# Tuning a minibinder against a blue copper protein

The target is a blue (type 1) copper domain-containing protein from the Haloferacaceae, a family of salt-loving archaea. The sequence used may represent a single domain.

Target sequence: MTEHQSRDLSTVTRRRVLAALGSVGAVGVAGCAGGGDSPEGDYDVGMTAVAYDPTEITVSVGDTVVWANTSSRGHTVTAYDSGIPDEAAFFASGGYDSTEAARDAFGSELGGLIDSGDTWSHTFEVAGEYEYVCLPHEASGMVGTVVVKE

Starting binder, 66 residues: SALRILELFLQGRISREEFKERMLAANVPDLDEGMVDFQLNLPYKSKEERDRYVENFVRVLARRQQ

In silico complex, binder last:
Amino acid sequence: MTEHQSRDLSTVTRRRVLAALGSVGAVGVAGCAGGGDSPEGDYDVGMTAVAYDPTEITVSVGDTVVWANTSSRGHTVTAYDSGIPDEAAFFASGGYDSTEAARDAFGSELGGLIDSGDTWSHTFEVAGEYEYVCLPHEASGMVGTVVVKE
Amino acid sequence: SALRILELFLQGRISREEFKERMLAANVPDLDEGMVDFQLNLPYKSKEERDRYVENFVRVLARRQQ
Repeated sequence: MTEHQSRDLSTVTRRRVLAALGSVGAVGVAGCAGGGDSPEGDYDVGMTAVAYDPTEITVSVGDTVVWANTSSRGHTVTAYDSGIPDEAAFFASGGYDSTEAARDAFGSELGGLIDSGDTWSHTFEVAGEYEYVCLPHEASGMVGTVVVKE
Repeated sequence: SALRILELFLQGRISREEFKERMLAANVPDLDEGMVDFQLNLPYKSKEERDRYVENFVRVLARRQQ
């Protein structure tokens, strides 16, 4: 008799996943995107061979930004500790709490690596400017900026 | 092949430059010059620490190919 409310506790999260499962594959329309190129459909920032594209984007408080690796190289999205608003949450692909932690994890086990064709996202809750970097390509200048407005 | 390159490097049979060249030539998915340079240029406290990190790096790459 378990009320499999399925999933239960994280029903909201499951519901989001179920909605994606439920119809997306069959829906032609929502998923039909289809540009037919890099398969992932919608994203806000591409990661090319050596750059974020666009290098700077502007969004509103509460918006979610989606990065997609459109290249054949591995990339990260890693905030600079000193390059984000004081009150803002730190962000890094892989889920680290500081730039140093992200560098250590990437160096020891490729933590935070975003594979070719994959995406990563973050929701911005504090207005301000956010500077971030791709760890393996920092020396080549692969840096980006998110400007978050009220 | 990546594991073989690792073994040669850990034994001191190839230099850091040769390790980089051979890893890049091994057609490892997602791997590029920046990733190898990042790995080799971390401020390691000792050769033992560097060797452990480089070994983990190569083993993670090898697992992703299975």

The site combines a helical stretch of the target, including F106, G107, S108 and E109, with neighboring loops. Target F106, L110, L113, L135 and P136 offer nonpolar surface, while target R73, D115 and H137 offer charged or polar groups.

All structures and binding changes described here are computed, not measured. Each variant is compared with the template, meaning the best design so far, and every replacement is in the binder.

## 1. G34I

Binder G34, in helix 3, only grazes target P136 and H137. What happens when it becomes isoleucine?

Prediction: The calculation strongly disfavors the variant, and the starting design remains the template. No reliable binding arrangement emerges. A branched side chain may simply not fit where the helix passes this target loop.

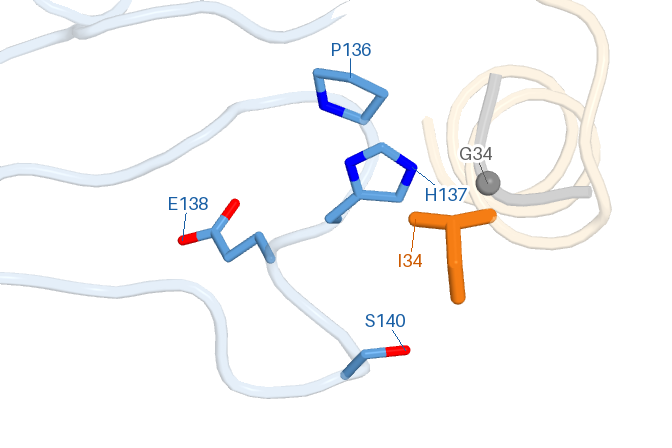
G34I is shown near target P136, H137, E138 and S140, with the old residue in gray, the new one in orange and target residues in blue. These views use one predicted model apiece and draw its polar contacts as dashes; the description keeps to bonds found in a majority of the models.

## 2. D32W

Binder loop residue D32 lies against target R73 and H137, forming a salt bridge with the first and a hydrogen bond with the second. How does tryptophan fare here?

Prediction: It is strongly disfavored and is not kept. The binder can no longer be placed with confidence. Tryptophan is bulky and uncharged, so the likely costs are crowding and the loss of both polar interactions.

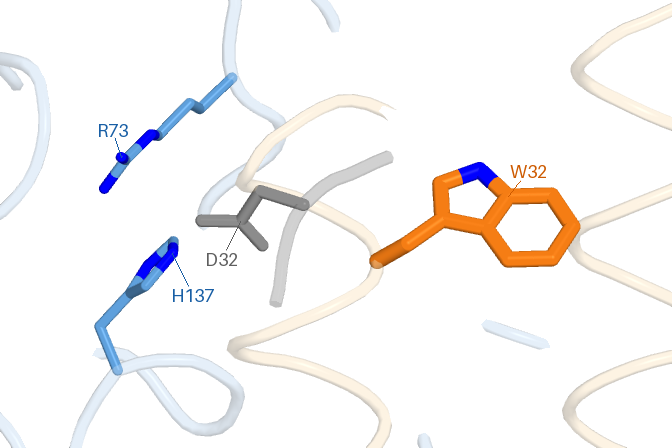
D32W is shown beside target R73 and H137.

## 3. F38I and R64Y

Binder F38, in helix 3, nestles among target R103, F106, G107, L135 and P136. Binder R64, in helix 4, forms a salt bridge with target D115. What follows from making them isoleucine and tyrosine?

Prediction: The pair is heavily disfavored by the calculation, so the template stands. The bound geometry is uncertain. Isoleucine probably covers less surface than the aromatic ring, and tyrosine offers no positive charge, but the two effects cannot be separated.

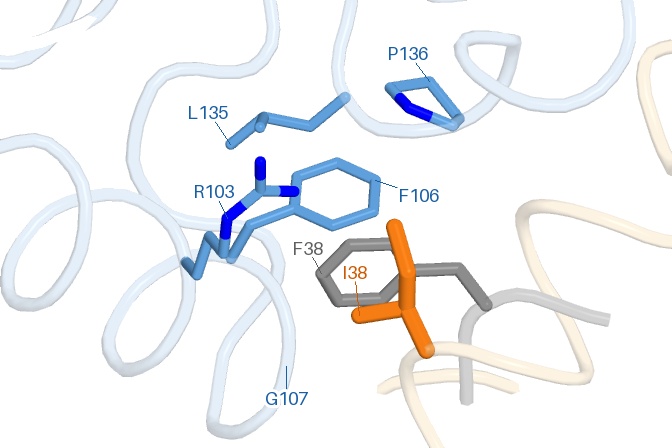
F38I is shown among target R103, F106, G107, L135 and P136.

## 4. F38V, Y53D and L61P

Binder F38 spans the target helix and the loop bearing target P136. In binder helix 4, Y53 touches target G107 and S108, and L61 touches target L110. What do valine, aspartate and proline do in their places?

Prediction: This variant is strongly disfavored and is dropped. It yields no dependable complex. All three replacements reduce nonpolar surface, and proline can also distort a helix, so any of them could contribute.

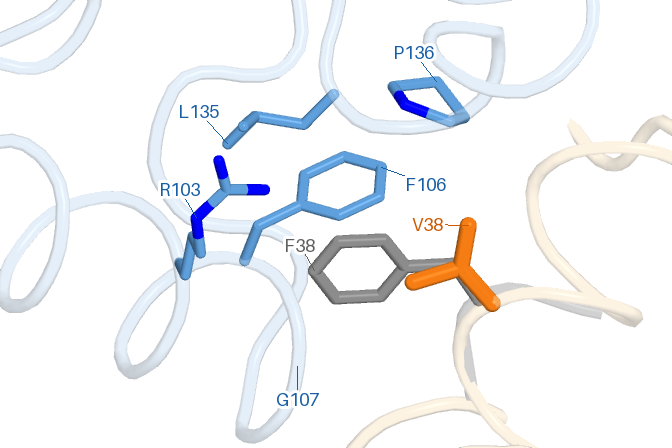
F38V, overlaid on the template's pose, is shown with target R103, F106, G107, L135 and P136.

## 5. E17R

Binder E17, in helix 2, has no lasting contact with the target. What does reversing its charge do?

Prediction: The calculation favors the replacement, and E17R joins the template. The arginine also makes no lasting target contact, although binder D30 now rests against target D115. The contacts do not readily explain the gain. An indirect effect on the binder's fold, or on its overall attraction to this acidic target, is possible.

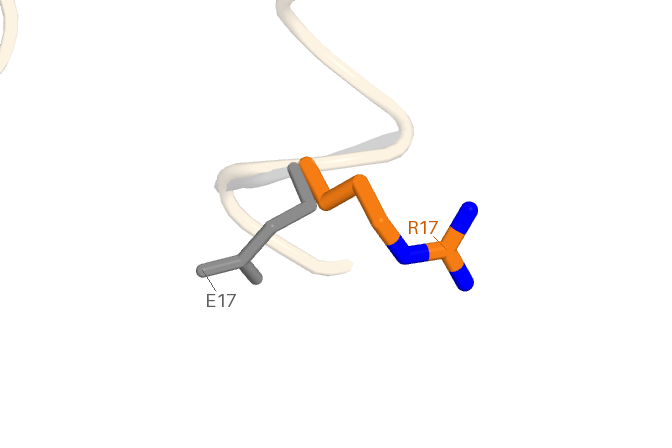
E17R is shown with no target residue near enough to draw.

## 6. D30K, F38E and R64G

Binder loop residue D30 hydrogen-bonds to the backbones of target G74 and S116 and lies against target D115, despite their like charges. Binder F38 contacts the patch around target F106 and P136, and binder R64 pairs with target D115. How do lysine, glutamate and glycine compare?

Prediction: Together they are strongly disfavored, and none is retained. No convincing docked structure results. Lysine might relieve the repulsion, but any benefit is probably outweighed by putting a charge on a largely nonpolar patch and deleting the salt bridge.

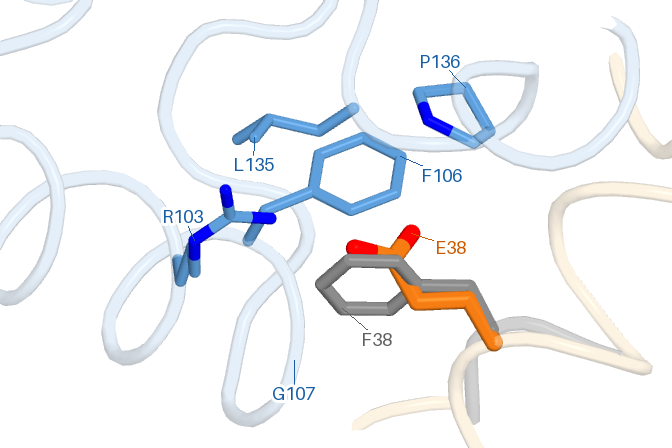
F38E, overlaid on the template's pose, is shown with target R103, F106, G107, L135 and P136.

## 7. R64L

Binder R64 reaches from helix 4 to form its salt bridge with target D115. What if it alone changes, to leucine?

Prediction: The calculation strongly disfavors leucine, so arginine stays. The binder shifts, with L64 settling against target L110 and binder N56 meeting target S108. Binder D30 loses its backbone hydrogen bond to target G74 and its contact with target D115. This suggests that the salt bridge helps position the binder as well as attract it.

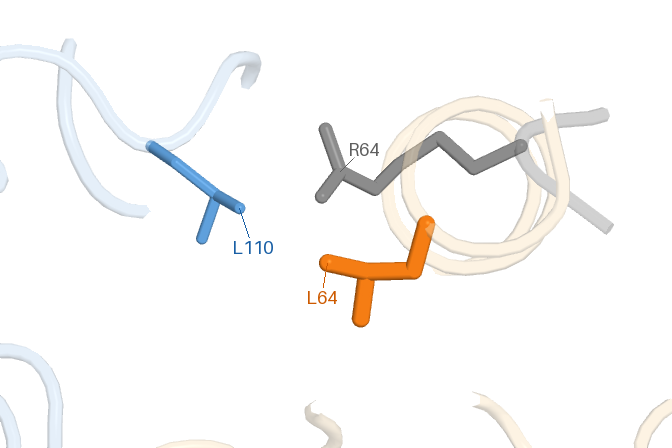
R64L is shown near target L110, with the earlier binder overlaid on the new pose.

## 8. L61A

Binder L61, in helix 4, leans on target L110. What is the effect of shortening it to alanine?

Prediction: The replacement is strongly disfavored, and the template keeps leucine. Alanine has no persistent target contact, and binder D30 no longer rests on target D115. The longer side chain probably matters because it reaches target L110 and shields it from water.

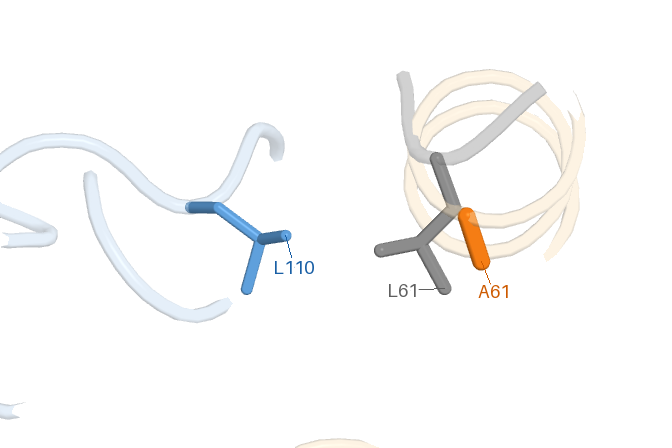
L61A is shown beside target L110.

## 9. G34H, F38E and F57N

Binder G34 skims target P136 and H137, binder F38 sits on the patch around target F106, and binder F57, in helix 4, contacts target L110. What comes of introducing histidine, glutamate and asparagine?

Prediction: The combination is disfavored by a wide margin and is set aside. Its placement on the target is unresolved. Crowding at position 34 and the exchange of aromatic rings for polar groups are both plausible causes.

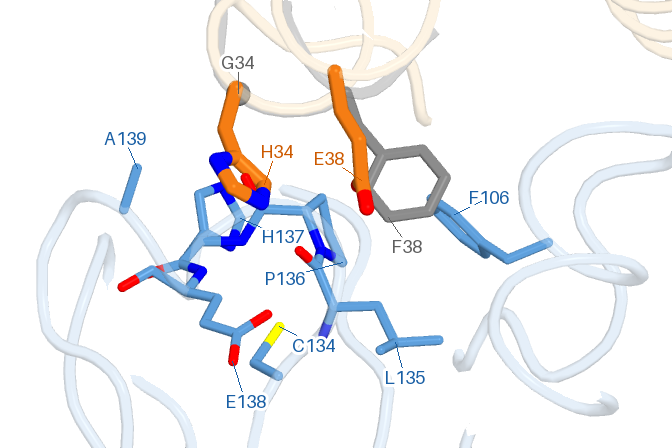
F38E and G34H, overlaid on the template's pose, are shown with target residues including F106, L135, P136 and H137.

## 10. A2I and V60A

Binder A2, in helix 1, has no regular target partner, while binder V60, in helix 4, touches target E109 and L110. What happens when the first grows to isoleucine and the second shrinks to alanine?

Prediction: The pair is favored by the calculation, and both replacements enter the template. Binder I2 stays out of the interface, and A60 still touches target E109 and L110. A methyl group therefore seems sufficient at position 60, although the unchanged contacts do not reveal which replacement brings the gain.

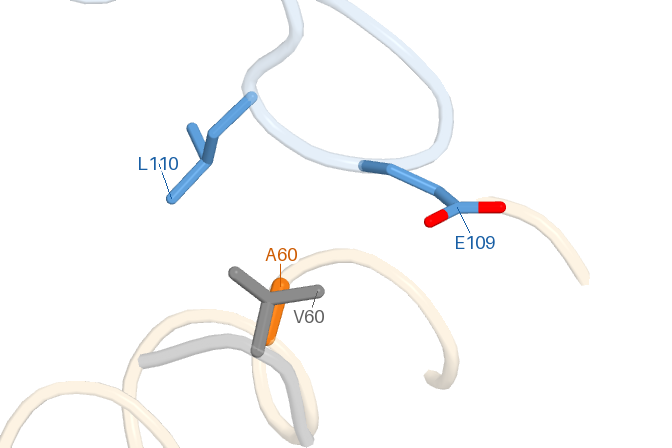
V60A is shown with target E109 and L110.

## 11. Q39Y and Y53S

Binder Q39, in helix 3, hydrogen-bonds to the backbone of target G107. Binder Y53 hydrogen-bonds to target D104 and lies against target S108. How does the design respond to tyrosine at 39 and serine at 53?

Prediction: The calculation disfavors this variant, leaving the template unchanged. Binder Y39 hydrogen-bonds to the backbones of target F106 and L110 and presses against them and G107, while binder S53 only brushes target G107. Binder M35 trades contact with target F106 for target L110. The new ring may disturb nearby packing despite its added interactions, though neither replacement is tested alone.

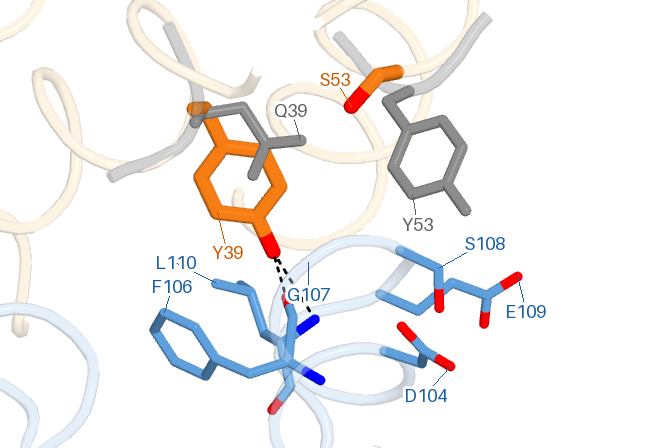
Q39Y and Y53S are shown with target residues including D104, F106, G107, S108 and L110.

## 12. Q39A, Y44A and Y53K

Binder Q39 bonds to the backbone of target G107, binder Y53 engages target D104 and S108, and binder loop residue Y44 has no lasting target contact. What do alanines at 39 and 44 and lysine at 53 bring?

Prediction: This set is favored and becomes the template. Neither alanine holds a target contact, and binder K53 only grazes target G107. Binder F57 gains contact with target G107 and binder R64 with target L110, while binder M35 loses touch with target G74 and L113. Less bulk may let helix 4 settle better, and lysine may suit the acidic surroundings, but no single replacement can be credited.

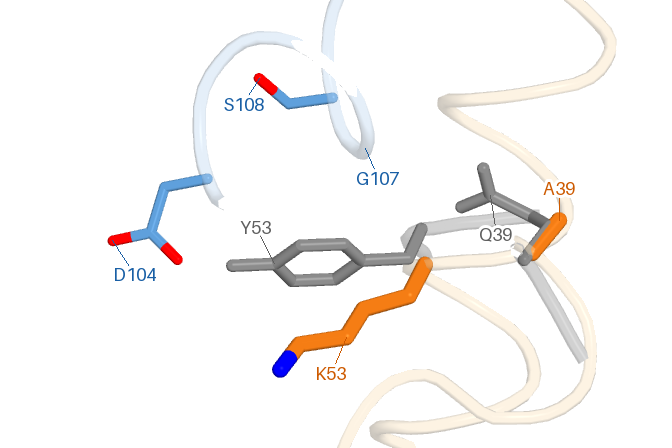
Y53K and Q39A are shown near target D104, G107 and S108.

## 13. A26F, L61A and R64L

Binder A26, in helix 2, has no stable target contact, and binder L61 touches target L110. Binder R64 now lies along target L110 and L113 while pairing with target D115. How do phenylalanine, alanine and leucine perform?

Prediction: The variant is disfavored and is not adopted. Binder F26 finds no steady partner, A61 scarcely reaches target L110, and L64 keeps the nonpolar contacts without the salt bridge. Binder F57 also loses target G107. Reduced packing and lost charge pairing are the likely costs. The penalty is milder than for L61A or R64L alone, perhaps because of the altered template or A26F.

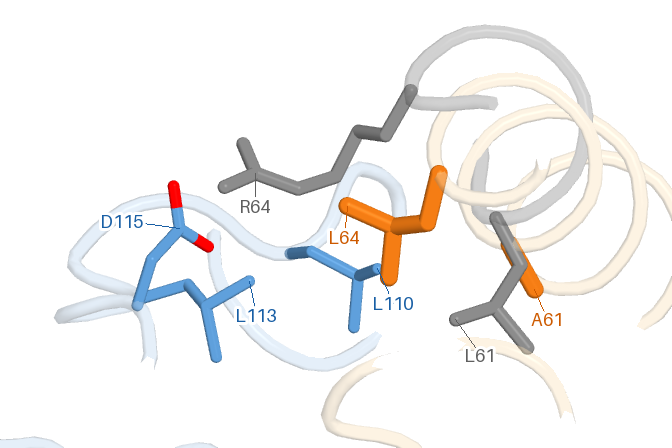
R64L and L61A are shown with target L110, L113 and D115.

## 14. A60V, L61E and R64N

In binder helix 4, A60, L61 and R64 all touch target L110. Binder A60 also meets target E109, and binder R64 engages target L113 and D115. What results from valine, glutamate and asparagine at these positions?

Prediction: The calculation strongly disfavors the trio, and the template holds. No trustworthy bound structure is found. Valine is accommodated at 60 in earlier templates, so suspicion falls mainly on the charge introduced beside target L110 and on the missing salt bridge.

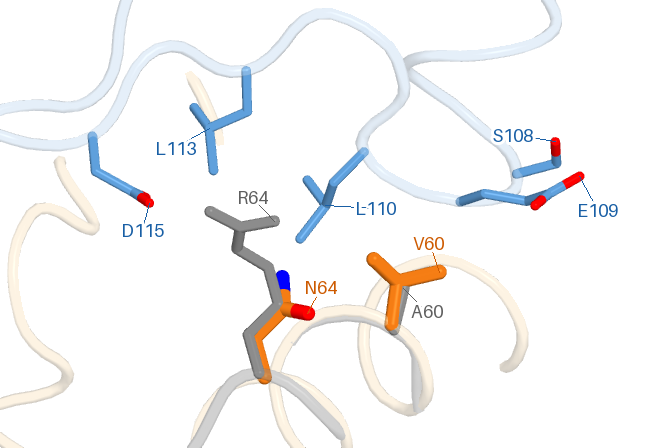
R64N and A60V, overlaid on the template's pose, are shown with target S108, E109, L110, L113 and D115.

## 15. M35I and R64L

Binder M35, in helix 3, rests on target F106 and P136, while binder R64 contacts target L110, L113 and D115. What if they become isoleucine and leucine?

Prediction: The pair is disfavored, so neither is carried forward. Binder I35 keeps methionine's partners and adds target G74. Binder L64 retains only target L110, and binder F57 loses target G107. The absent salt bridge is a plausible cause, as in the other R64L variants, while the effect of isoleucine itself remains unknown.

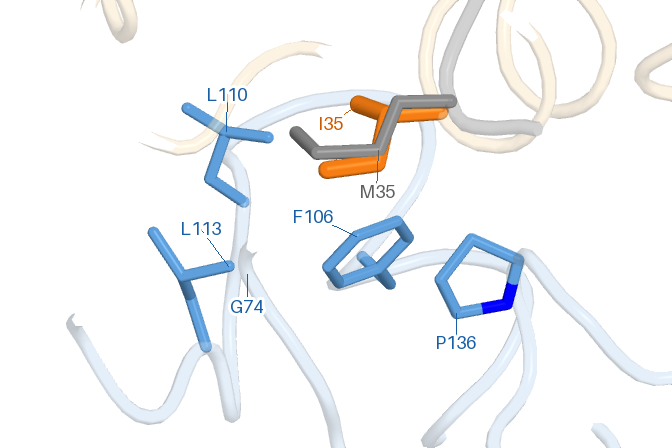
M35I is shown with target G74, F106, L110, L113 and P136.

## 16. E55R

Binder E55 lies in helix 4 without a persistent target contact. How does arginine compare?

Prediction: The calculation is essentially indifferent, and the template keeps glutamate. Arginine finds no steady partner either, and binder F38 and L42 lose contact with target G107 at no evident net cost. Set beside E17R, this suggests that added positive charge does not help at every position.

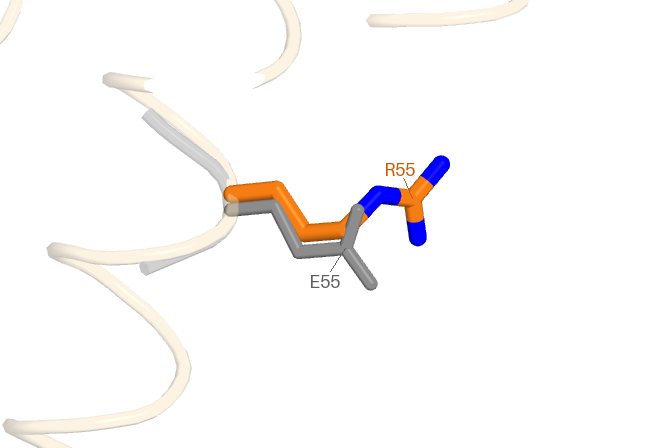
E55R is shown with no target residue close enough to appear.

## 17. D32Q, M35A and N56H

Binder D32 pairs with target R73 and hydrogen-bonds to target H137. Binder M35 touches target F106 and P136, and binder N56, in helix 4, touches target S108. What do glutamine, alanine and histidine do here?

Prediction: They are strongly disfavored as a group, and the template is retained. The binder has no well-defined position on the target. Glutamine lacks the charge for the salt bridge and alanine lacks methionine's reach, so both may contribute. The role of histidine is unclear.

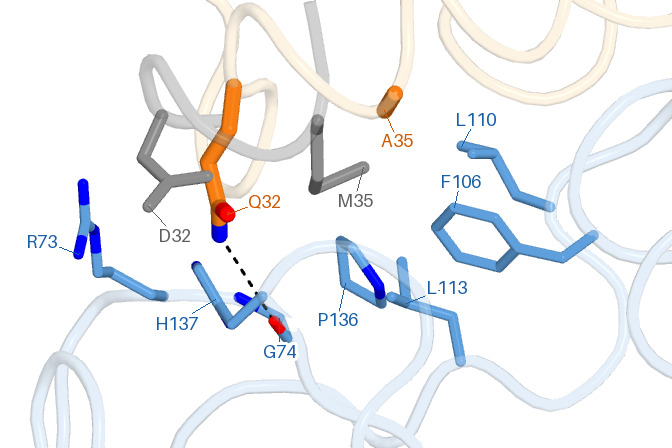
D32Q and M35A are shown with target residues including R73, F106, P136 and H137.

## The resulting design

The best design overall is variant 12, which carries A2I, E17R, Q39A, Y44A, Y53K and V60A. The calculation strongly favors it over the starting binder, and its interface is predicted with confidence.

Final sequence: SILRILELFLQGRISRREFKERMLAANVPDLDEGMVDFALNLPAKSKEERDRKVENFVRALARRQQ

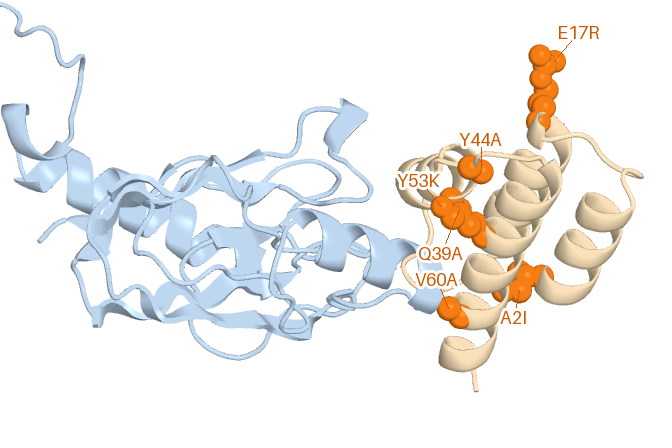
The whole final complex is shown with the target in pale blue, the binder in pale orange and the side chains that differ from the start as orange spheres.

## What does this target want from a binder?

The predictions favor a nonpolar center. In binder helix 3, an aromatic F38 and a hydrophobic M35 cover the patch around target F106 and P136. In helix 4, F57, a small A60 and a full-length L61 gather around target L110. The evidence is most direct for L61, since the others change only in combinations.

Around that center, the predictions favor complementary charges: an acidic binder residue at 32 for target R73 and H137, and arginine at 64 for target D115. Binder D30 adds hydrogen bonds to the backbones of target G74 and S116. The side-chain hydrogen bonds from binder positions 39 and 53 appear dispensable, at least alongside Y44A with alanine and lysine in their places.

The predictions argue against bulk at binder positions 32 and 34, smaller or charged residues at 38 and 61, and giving up the salt bridge at 64, even for a side chain that makes nonpolar contact.